# Nanobody mutations at a helix and strand surface of a replication initiation protein

The binding site on this replication initiation protein from Betaproteobacteria posed a mixed chemical problem. Aromatic and aliphatic side chains from its helices and strands lay beside acidic residues and a serine-rich N-terminal segment. A binder had to cover nonpolar surface while accommodating nearby charges and exposed backbone groups.

Target sequence, possibly one domain of the protein: KSSSGWYKTTVEEFAREMEVPDSYLNNFKNLRIRVIEPAIKELVEKDGWKIEFIPEKEGRKVARLHFKFERA

Starting design, a nanobody (VHH) of 118 residues: EVQLVESGGGLVQPGGSLRLSCAASGYTSSIVYTGWYRQAPGKGREFVAAIFSDGSTQYADSVKGRFTISRDNSKNTVYLQMNSLRAEDTAVYYCAAVTFRRRRLTYWGQGTQVTVSS

Modelled complex:
């Protein structure tokens, strides 16, 4: 029986929904550290999720984001 | 913004059933999952069930086999079918929606009371 939930999106769609400053769109490290990781931390700490974040590249650029949710 | 309204709570005998509804409105296209949580008097809020955007579901061990979460996308509504209810299921049930949108990740409804008593 599967215990994983998934949310999948593109970097462009994620950035739009999170209203990320344009300077982060050209630097995935900033997007990861300043936006993605804090959001994951909040969900882990407040709601008890175990979340695995899996970036997917297209060429040399991260294009898609996969989030795998499990209960801890 | 996302607004959530729960309904369907009530008083039911042990062994009975109830179906809770969580109607969502507003900006719902980016919901990661919708979940049900419950809080009994004097206790913390605990996870009950969740349905993710890919349709997958997760349940707390205490409700597996008895509760079923489902979604009707045409009505923007998530349901919790609760069967074989027990006294320990008595609680206020809250619907929550999680989004990756702006700085607000979690939206909560006002809650609906479920009381299981003979």

Residues are numbered sequentially along each chain, not by an antibody scheme. All structures and all gains or losses in binding were computed, and none was checked by experiment. Each variant was made from the working design, the best up to that point, and compared with it. Mutations always refer to the binder, and target residues are identified as such.

## V32M, S53V and F100L

Combining V32M in CDR1, S53V in CDR2 and F100L in CDR3 gave a poorer predicted binder. F100 had reached target Y7, F14, M18, A39, L43 and F67, whereas the smaller leucine reached only Y7 and F14. V53 exchanged a hydrogen bond to the target W6 backbone for packing against target Y7, while M32 kept the partners of V32. The reduced coverage at position 100 was a plausible cause, but the mutations were not separated. None was retained.

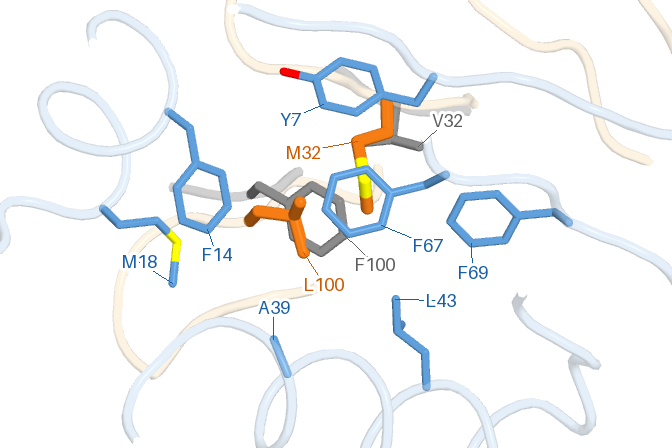
F100L and V32M near target Y7, F14, L43 and F69, with old side chains in gray, new ones in orange and target residues in blue. Here and below, any dashes link polar atoms that lie close in one sampled model; some don't hold up in repeat predictions, and the text doesn't count them.

## V98I

V98I in CDR3 was predicted to be harmful. Both valine and isoleucine lay against L43 on a target helix, so the extra methyl group found no new partner. The contacts did not explain the decline, and V98 stayed.

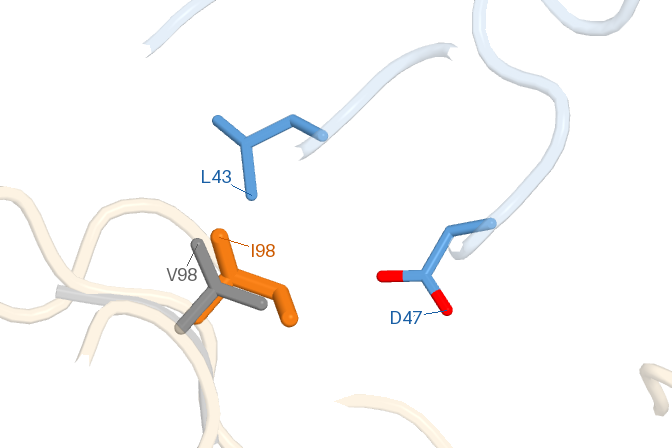
V98I beside target L43 and D47.

## V32I, Q58V and R102K

With V32I, Q58V and R102K together, the modelled interaction became stronger. In CDR2, Q58 had hydrogen-bonded to the backbone of target S3, F69 and R71. Valine gave up those bonds and made nonpolar contact with target S4, W49 and R71. I32 still met target Y7 and F69, while K102 in CDR3 lost the arginine's salt bridge to target E19 and only grazed that region. Nearby, binder S56 replaced S53 as the hydrogen-bond partner of the target W6 backbone.

This comparison could not assign the gain to any one mutation. All three entered the working design.

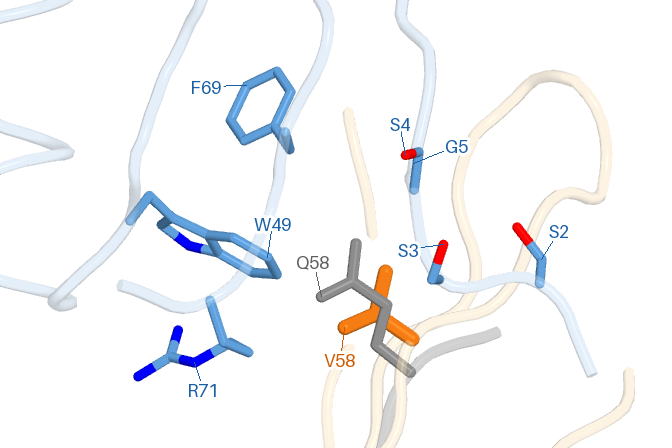
Q58V among target S3, S4, W49, F69 and R71.

## S56I

The CDR2 mutation S56I produced a much poorer predicted binder. Isoleucine could not reproduce the serine's hydrogen bond to the target W6 backbone and only brushed target S4. Binder F52 and D54 also lost contact with W6, suggesting that the branched side chain disturbed the fit of the surrounding loop. Serine was kept.

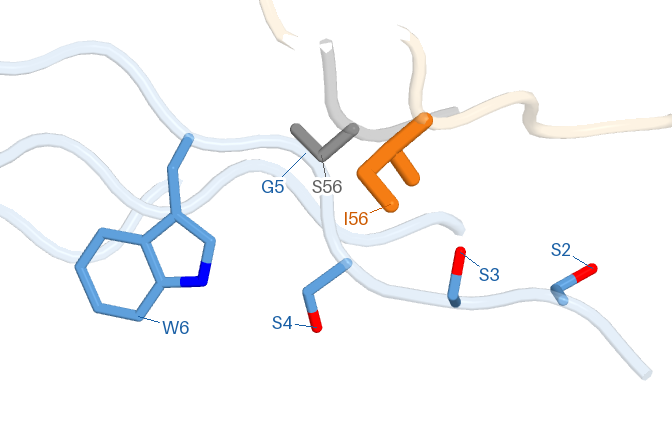
S56I next to target residues S2 through W6.

## V58Q

Reverting position 58 with V58Q weakened the modelled interaction. Glutamine regained hydrogen bonds to the backbone of target S3 and F69 and still touched target W49, but lost valine's packing against target S4 and R71. This single change supported a contribution from valine to the earlier gain, possibly because burying an amide cost more than its hydrogen bonds returned. V58 remained.

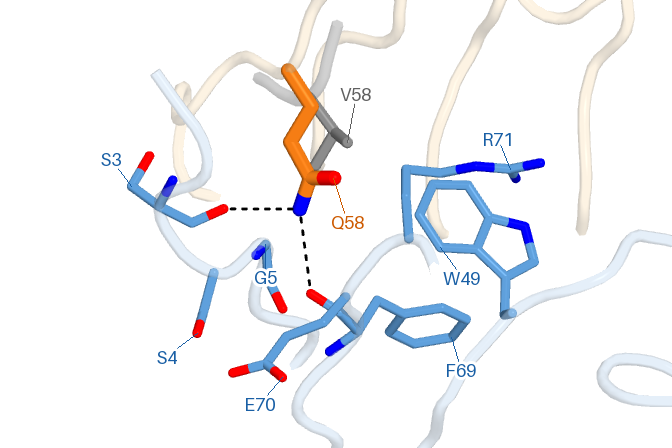
V58Q with target S3, S4, W49, F69 and R71.

## F52L

F52L in CDR2 was predicted to be harmful. The phenylalanine ring had covered G5, W6, W49 and F69 on the target strands. Leucine preserved the other contacts but not that with W49, suggesting that hydrophobicity without the ring's reach was insufficient. The mutation was dropped.

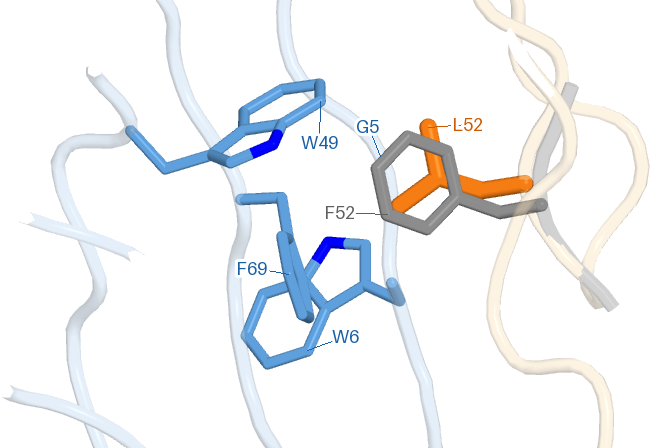
F52L against target G5, W6, W49 and F69.

## Y59W

Y59W, at the end of CDR2, yielded a better predicted binder. Tyrosine had made no persistent contact, whereas the larger indole rested against target S3 and probably extended the interface along the N-terminal segment. The gain came despite the loss of some contacts elsewhere, including the salt bridge from binder R101 to target E17. W59 was carried forward.

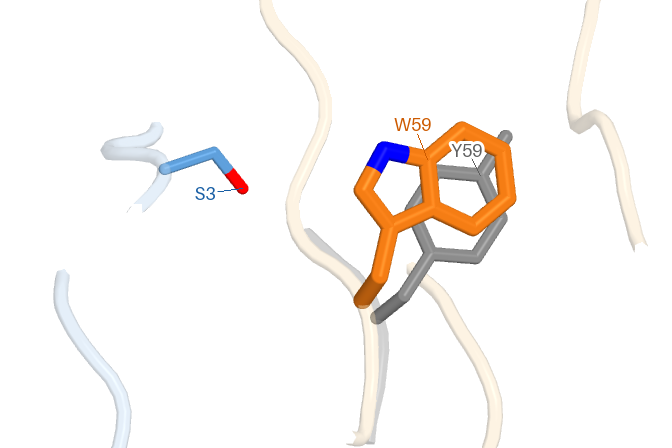
Y59W beside target S3.

## R101K

R101K in CDR3 was predicted to be harmless, with no clear benefit. Arginine had formed a salt bridge with target E19, and lysine formed one with target E17 instead. Either cation therefore appeared to suit this acidic patch. The working design kept R101.

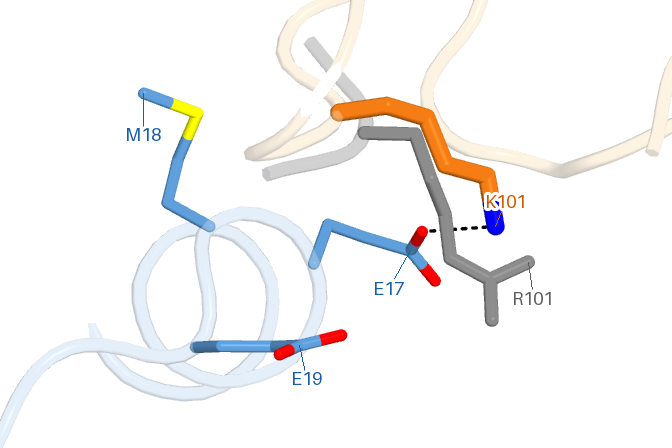
R101K near target E17, M18 and E19.

## F52M

The modelled interaction became weaker with F52M. Methionine still touched target G5 and F69 but lost both tryptophans, target W6 and W49. Like leucine, this nonpolar chain seemed unable to replace a broad, flat ring, and F52 was retained.

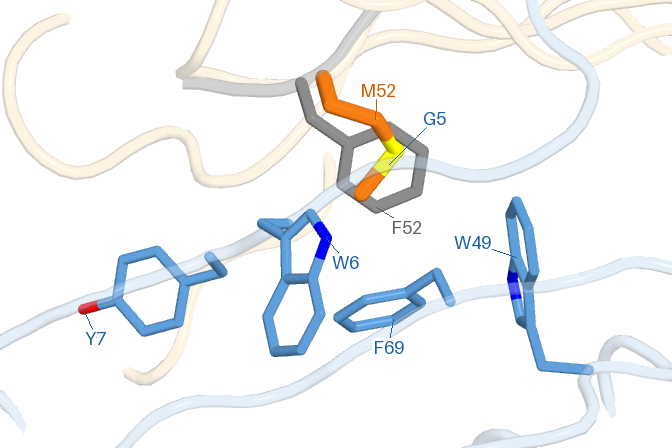
F52M among target G5, W6, W49 and F69.

## R101W

The R101W variant was a poorer predicted binder. Tryptophan hydrogen-bonded to the backbone of target E17 but gave up the salt bridge to target E19, and binder R104 lost its own to target E42. Since lysine had been tolerated, the result suggested a preference for positive charge at position 101. Arginine stayed in place.

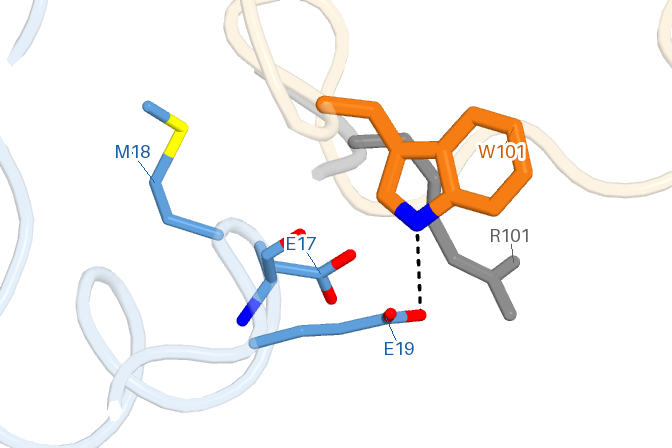
R101W alongside target E17, M18 and E19.

## F52Q

F52Q was predicted to be very harmful. The variant could not be placed reliably on the target, so no new contacts could be assigned. A polar amide was presumably a poor substitute for the ring that had covered target G5, W6, W49 and F69. It was not adopted.

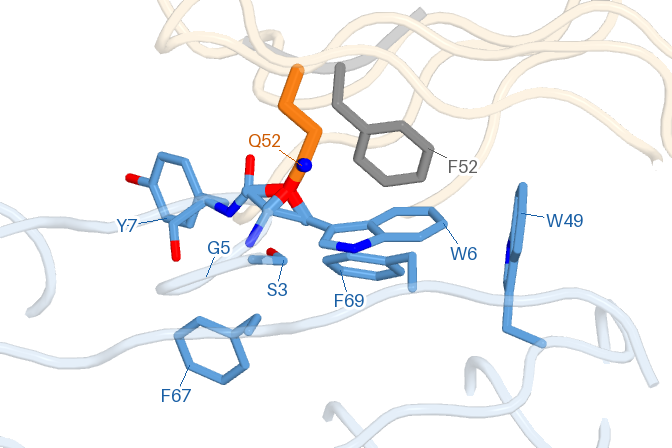
F52Q with target G5, W6, W49 and F69.

## I32L, F52Y and F100Y

Together, I32L, F52Y and F100Y made the modelled interaction far weaker, and no dependable binding orientation emerged. I32 had contacted target Y7, F52 the strand surface around target W49, and F100 the nonpolar patch around target F14 and L43. Each tyrosine would add a hydroxyl to largely hydrophobic surroundings, while leucine would shift the branch point at position 32. Their separate effects were unknown, and all three were discarded.

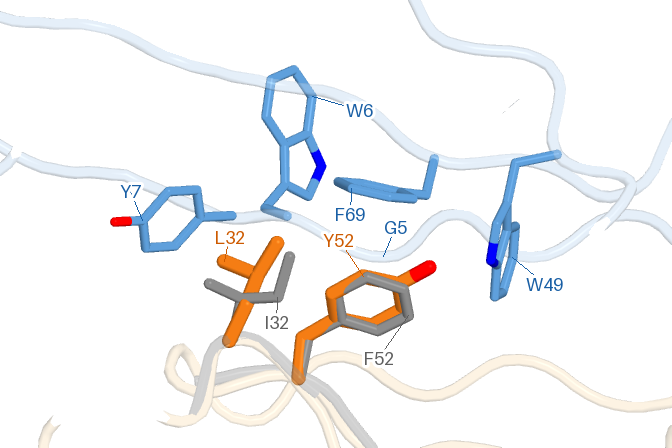
F52Y and I32L near target Y7, W49 and F69, with the variant laid onto the earlier design's pose.

## F52N

F52N gave a much poorer predicted binder, again without a trustworthy model of the complex. Asparagine is short and polar, and probably could not cover the target's W6, W49 and F69 as phenylalanine had. Both amides thus fared worse than leucine or methionine, consistent with a need for nonpolar bulk. F52 remained.

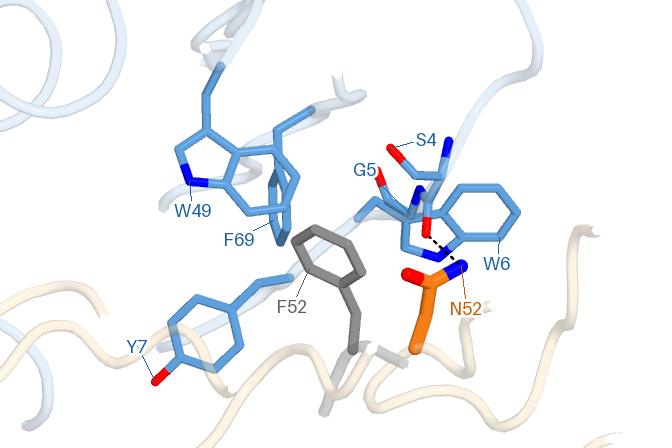
F52N near target G5, W6, W49 and F69.

## K102N

K102N left the modelled interaction about unchanged. In the working design, K102 had touched target E19 and formed a backbone-to-backbone hydrogen bond with target E17. Asparagine made no lasting contact, which suggested that this CDR3 position contributed little. With no advantage from the change, lysine was kept.

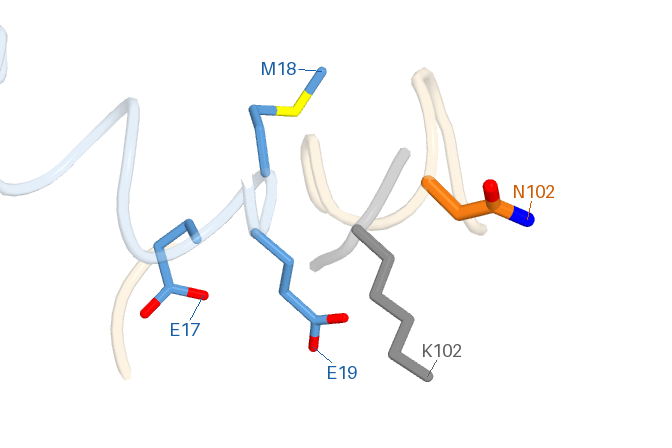
K102N beside target E17, M18 and E19.

## S56N

S56N was predicted to be harmful. Serine had nestled against target G5 and bonded to the target W6 backbone, whereas asparagine only skimmed target S4, G5 and W6. Polarity alone was apparently not enough, and serine's small size probably mattered too. S56 was retained.

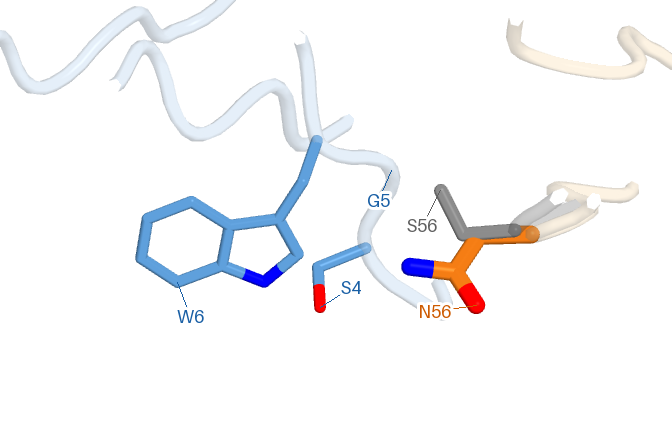
S56N next to target S4, G5 and W6.

## L105S

L105S in CDR3 strengthened the modelled interaction. Although leucine had contacted a target helix in the starting design, it had no steady partner in the working design. Serine hydrogen-bonded to E42 on that helix, and binder S30 gained a hydrogen bond to target E13. Replacing an underused hydrophobic group with a small donor beside a carboxylate plausibly explained the gain. S105 joined the working design.

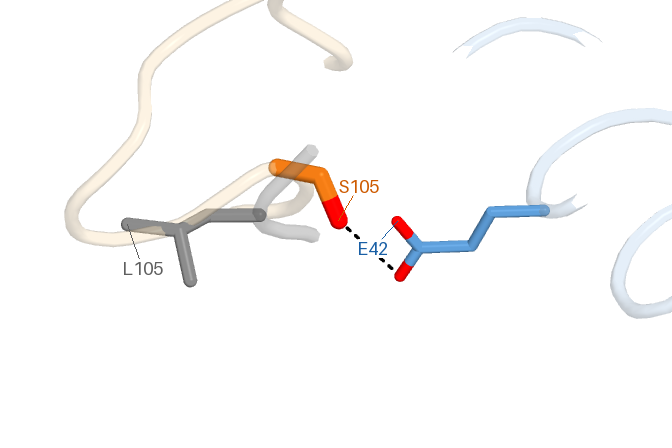
L105S beside target E42.

## S56L

The S56L variant was a poorer predicted binder. Leucine lay against target S2, S4 and G5 but forfeited serine's hydrogen bond to the target W6 backbone. Binder S53 and D54 bonded to that backbone instead, while binder F52 lost its W6 contact. As with isoleucine and asparagine, a larger residue seemed to fit this edge poorly, and serine stayed.

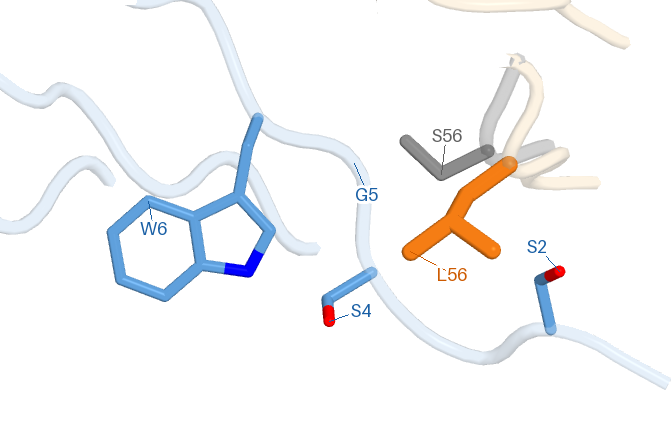
S56L with target S2, S4, G5 and W6.

## S105Y

S105Y was predicted to be harmful. The ring packed against target A39 and E42, but the hydrogen bond to E42 was lost, as was that from binder S30 to target E13. Together with the leucine result, this suggested that a small polar residue suited the position better than a bulky one. S105 was kept.

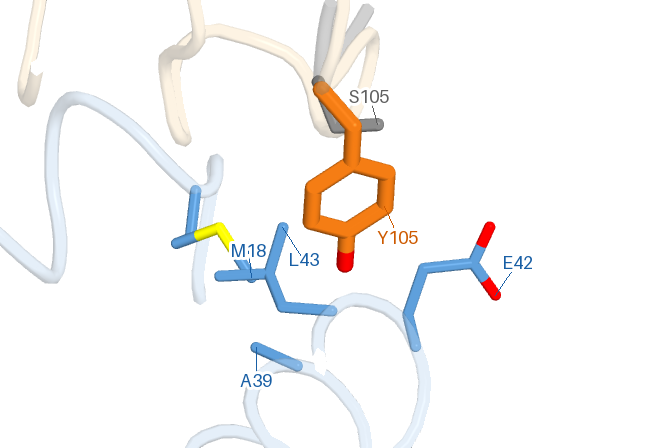
S105Y against target M18, A39, E42 and L43.

## Y27V, Y33L and S105Y

Adding the CDR1 mutations Y27V and Y33L together with S105Y weakened the modelled interaction. V27 lost the tyrosine's hydrogen bond and packing with target E17. L33 contacted target W49 and F69 but could not hydrogen-bond to W49. Y105 touched target M18, A39 and E42, again without serine's bond. Because S105Y had been unfavorable alone, the effects of the CDR1 mutations remained unresolved. None was adopted.

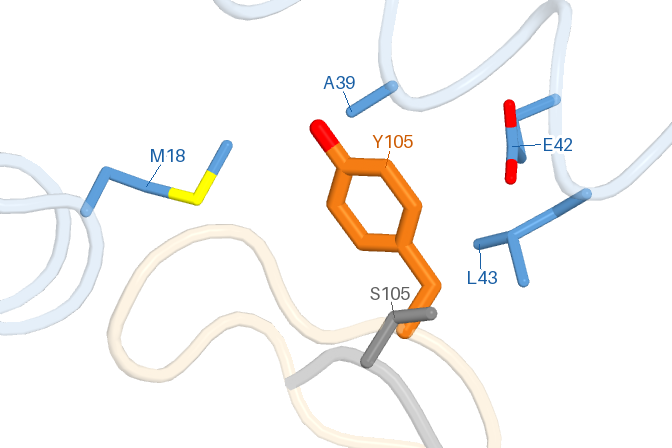
S105Y in the triple variant, with target M18, A39, E42 and L43.

## Final design

The best design overall carried V32I, Q58V, Y59W, R102K and L105S. It was a far better predicted binder than the starting design, and its interface was modelled with confidence.

Final sequence: EVQLVESGGGLVQPGGSLRLSCAASGYTSSIIYTGWYRQAPGKGREFVAAIFSDGSTVWADSVKGRFTISRDNSKNTVYLQMNSLRAEDTAVYYCAAVTFRKRRSTYWGQGTQVTVSS

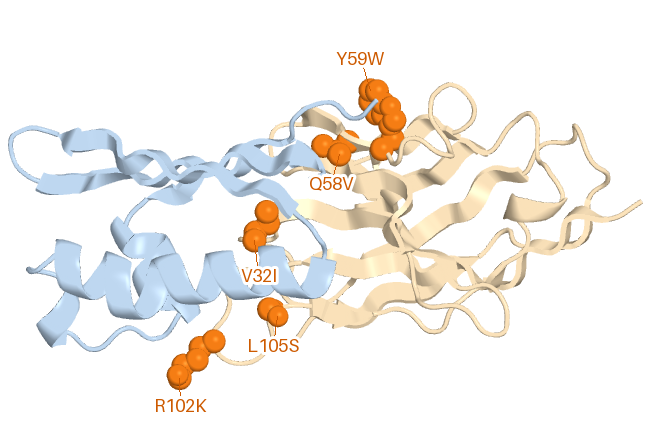
The whole final complex, with the target in pale blue, the binder in pale orange and side chains that differ from the start as orange spheres.

## What the predictions favor at this site

The predictions favored nonpolar coverage of the target's aromatic surface. The clearest requirement was phenylalanine at binder position 52, spanning target G5, W6, W49 and F69. Aliphatic replacements were unfavorable, and amides much more so. Valine was preferred to glutamine at position 58, against target W49 and R71, and to isoleucine at position 98. F100 filled the patch formed by target Y7, F14, M18, A39, L43 and F67, with I32 and Y33 covering adjacent aromatic residues, although these three positions were changed only in combinations.

Along the target's N-terminal segment, the models favored a small serine at binder position 56 to bond with the W6 backbone, and tryptophan at position 59 against target S3. At the acidic rim, they favored arginine or lysine at position 101 near target E17 and E19, and serine at position 105 facing target E42. Position 102 tolerated loss of its charge.

The changes to avoid, on these predictions, were removing the ring at position 52, enlarging position 56 or 105, and replacing the cation at position 101 with a bulky neutral residue.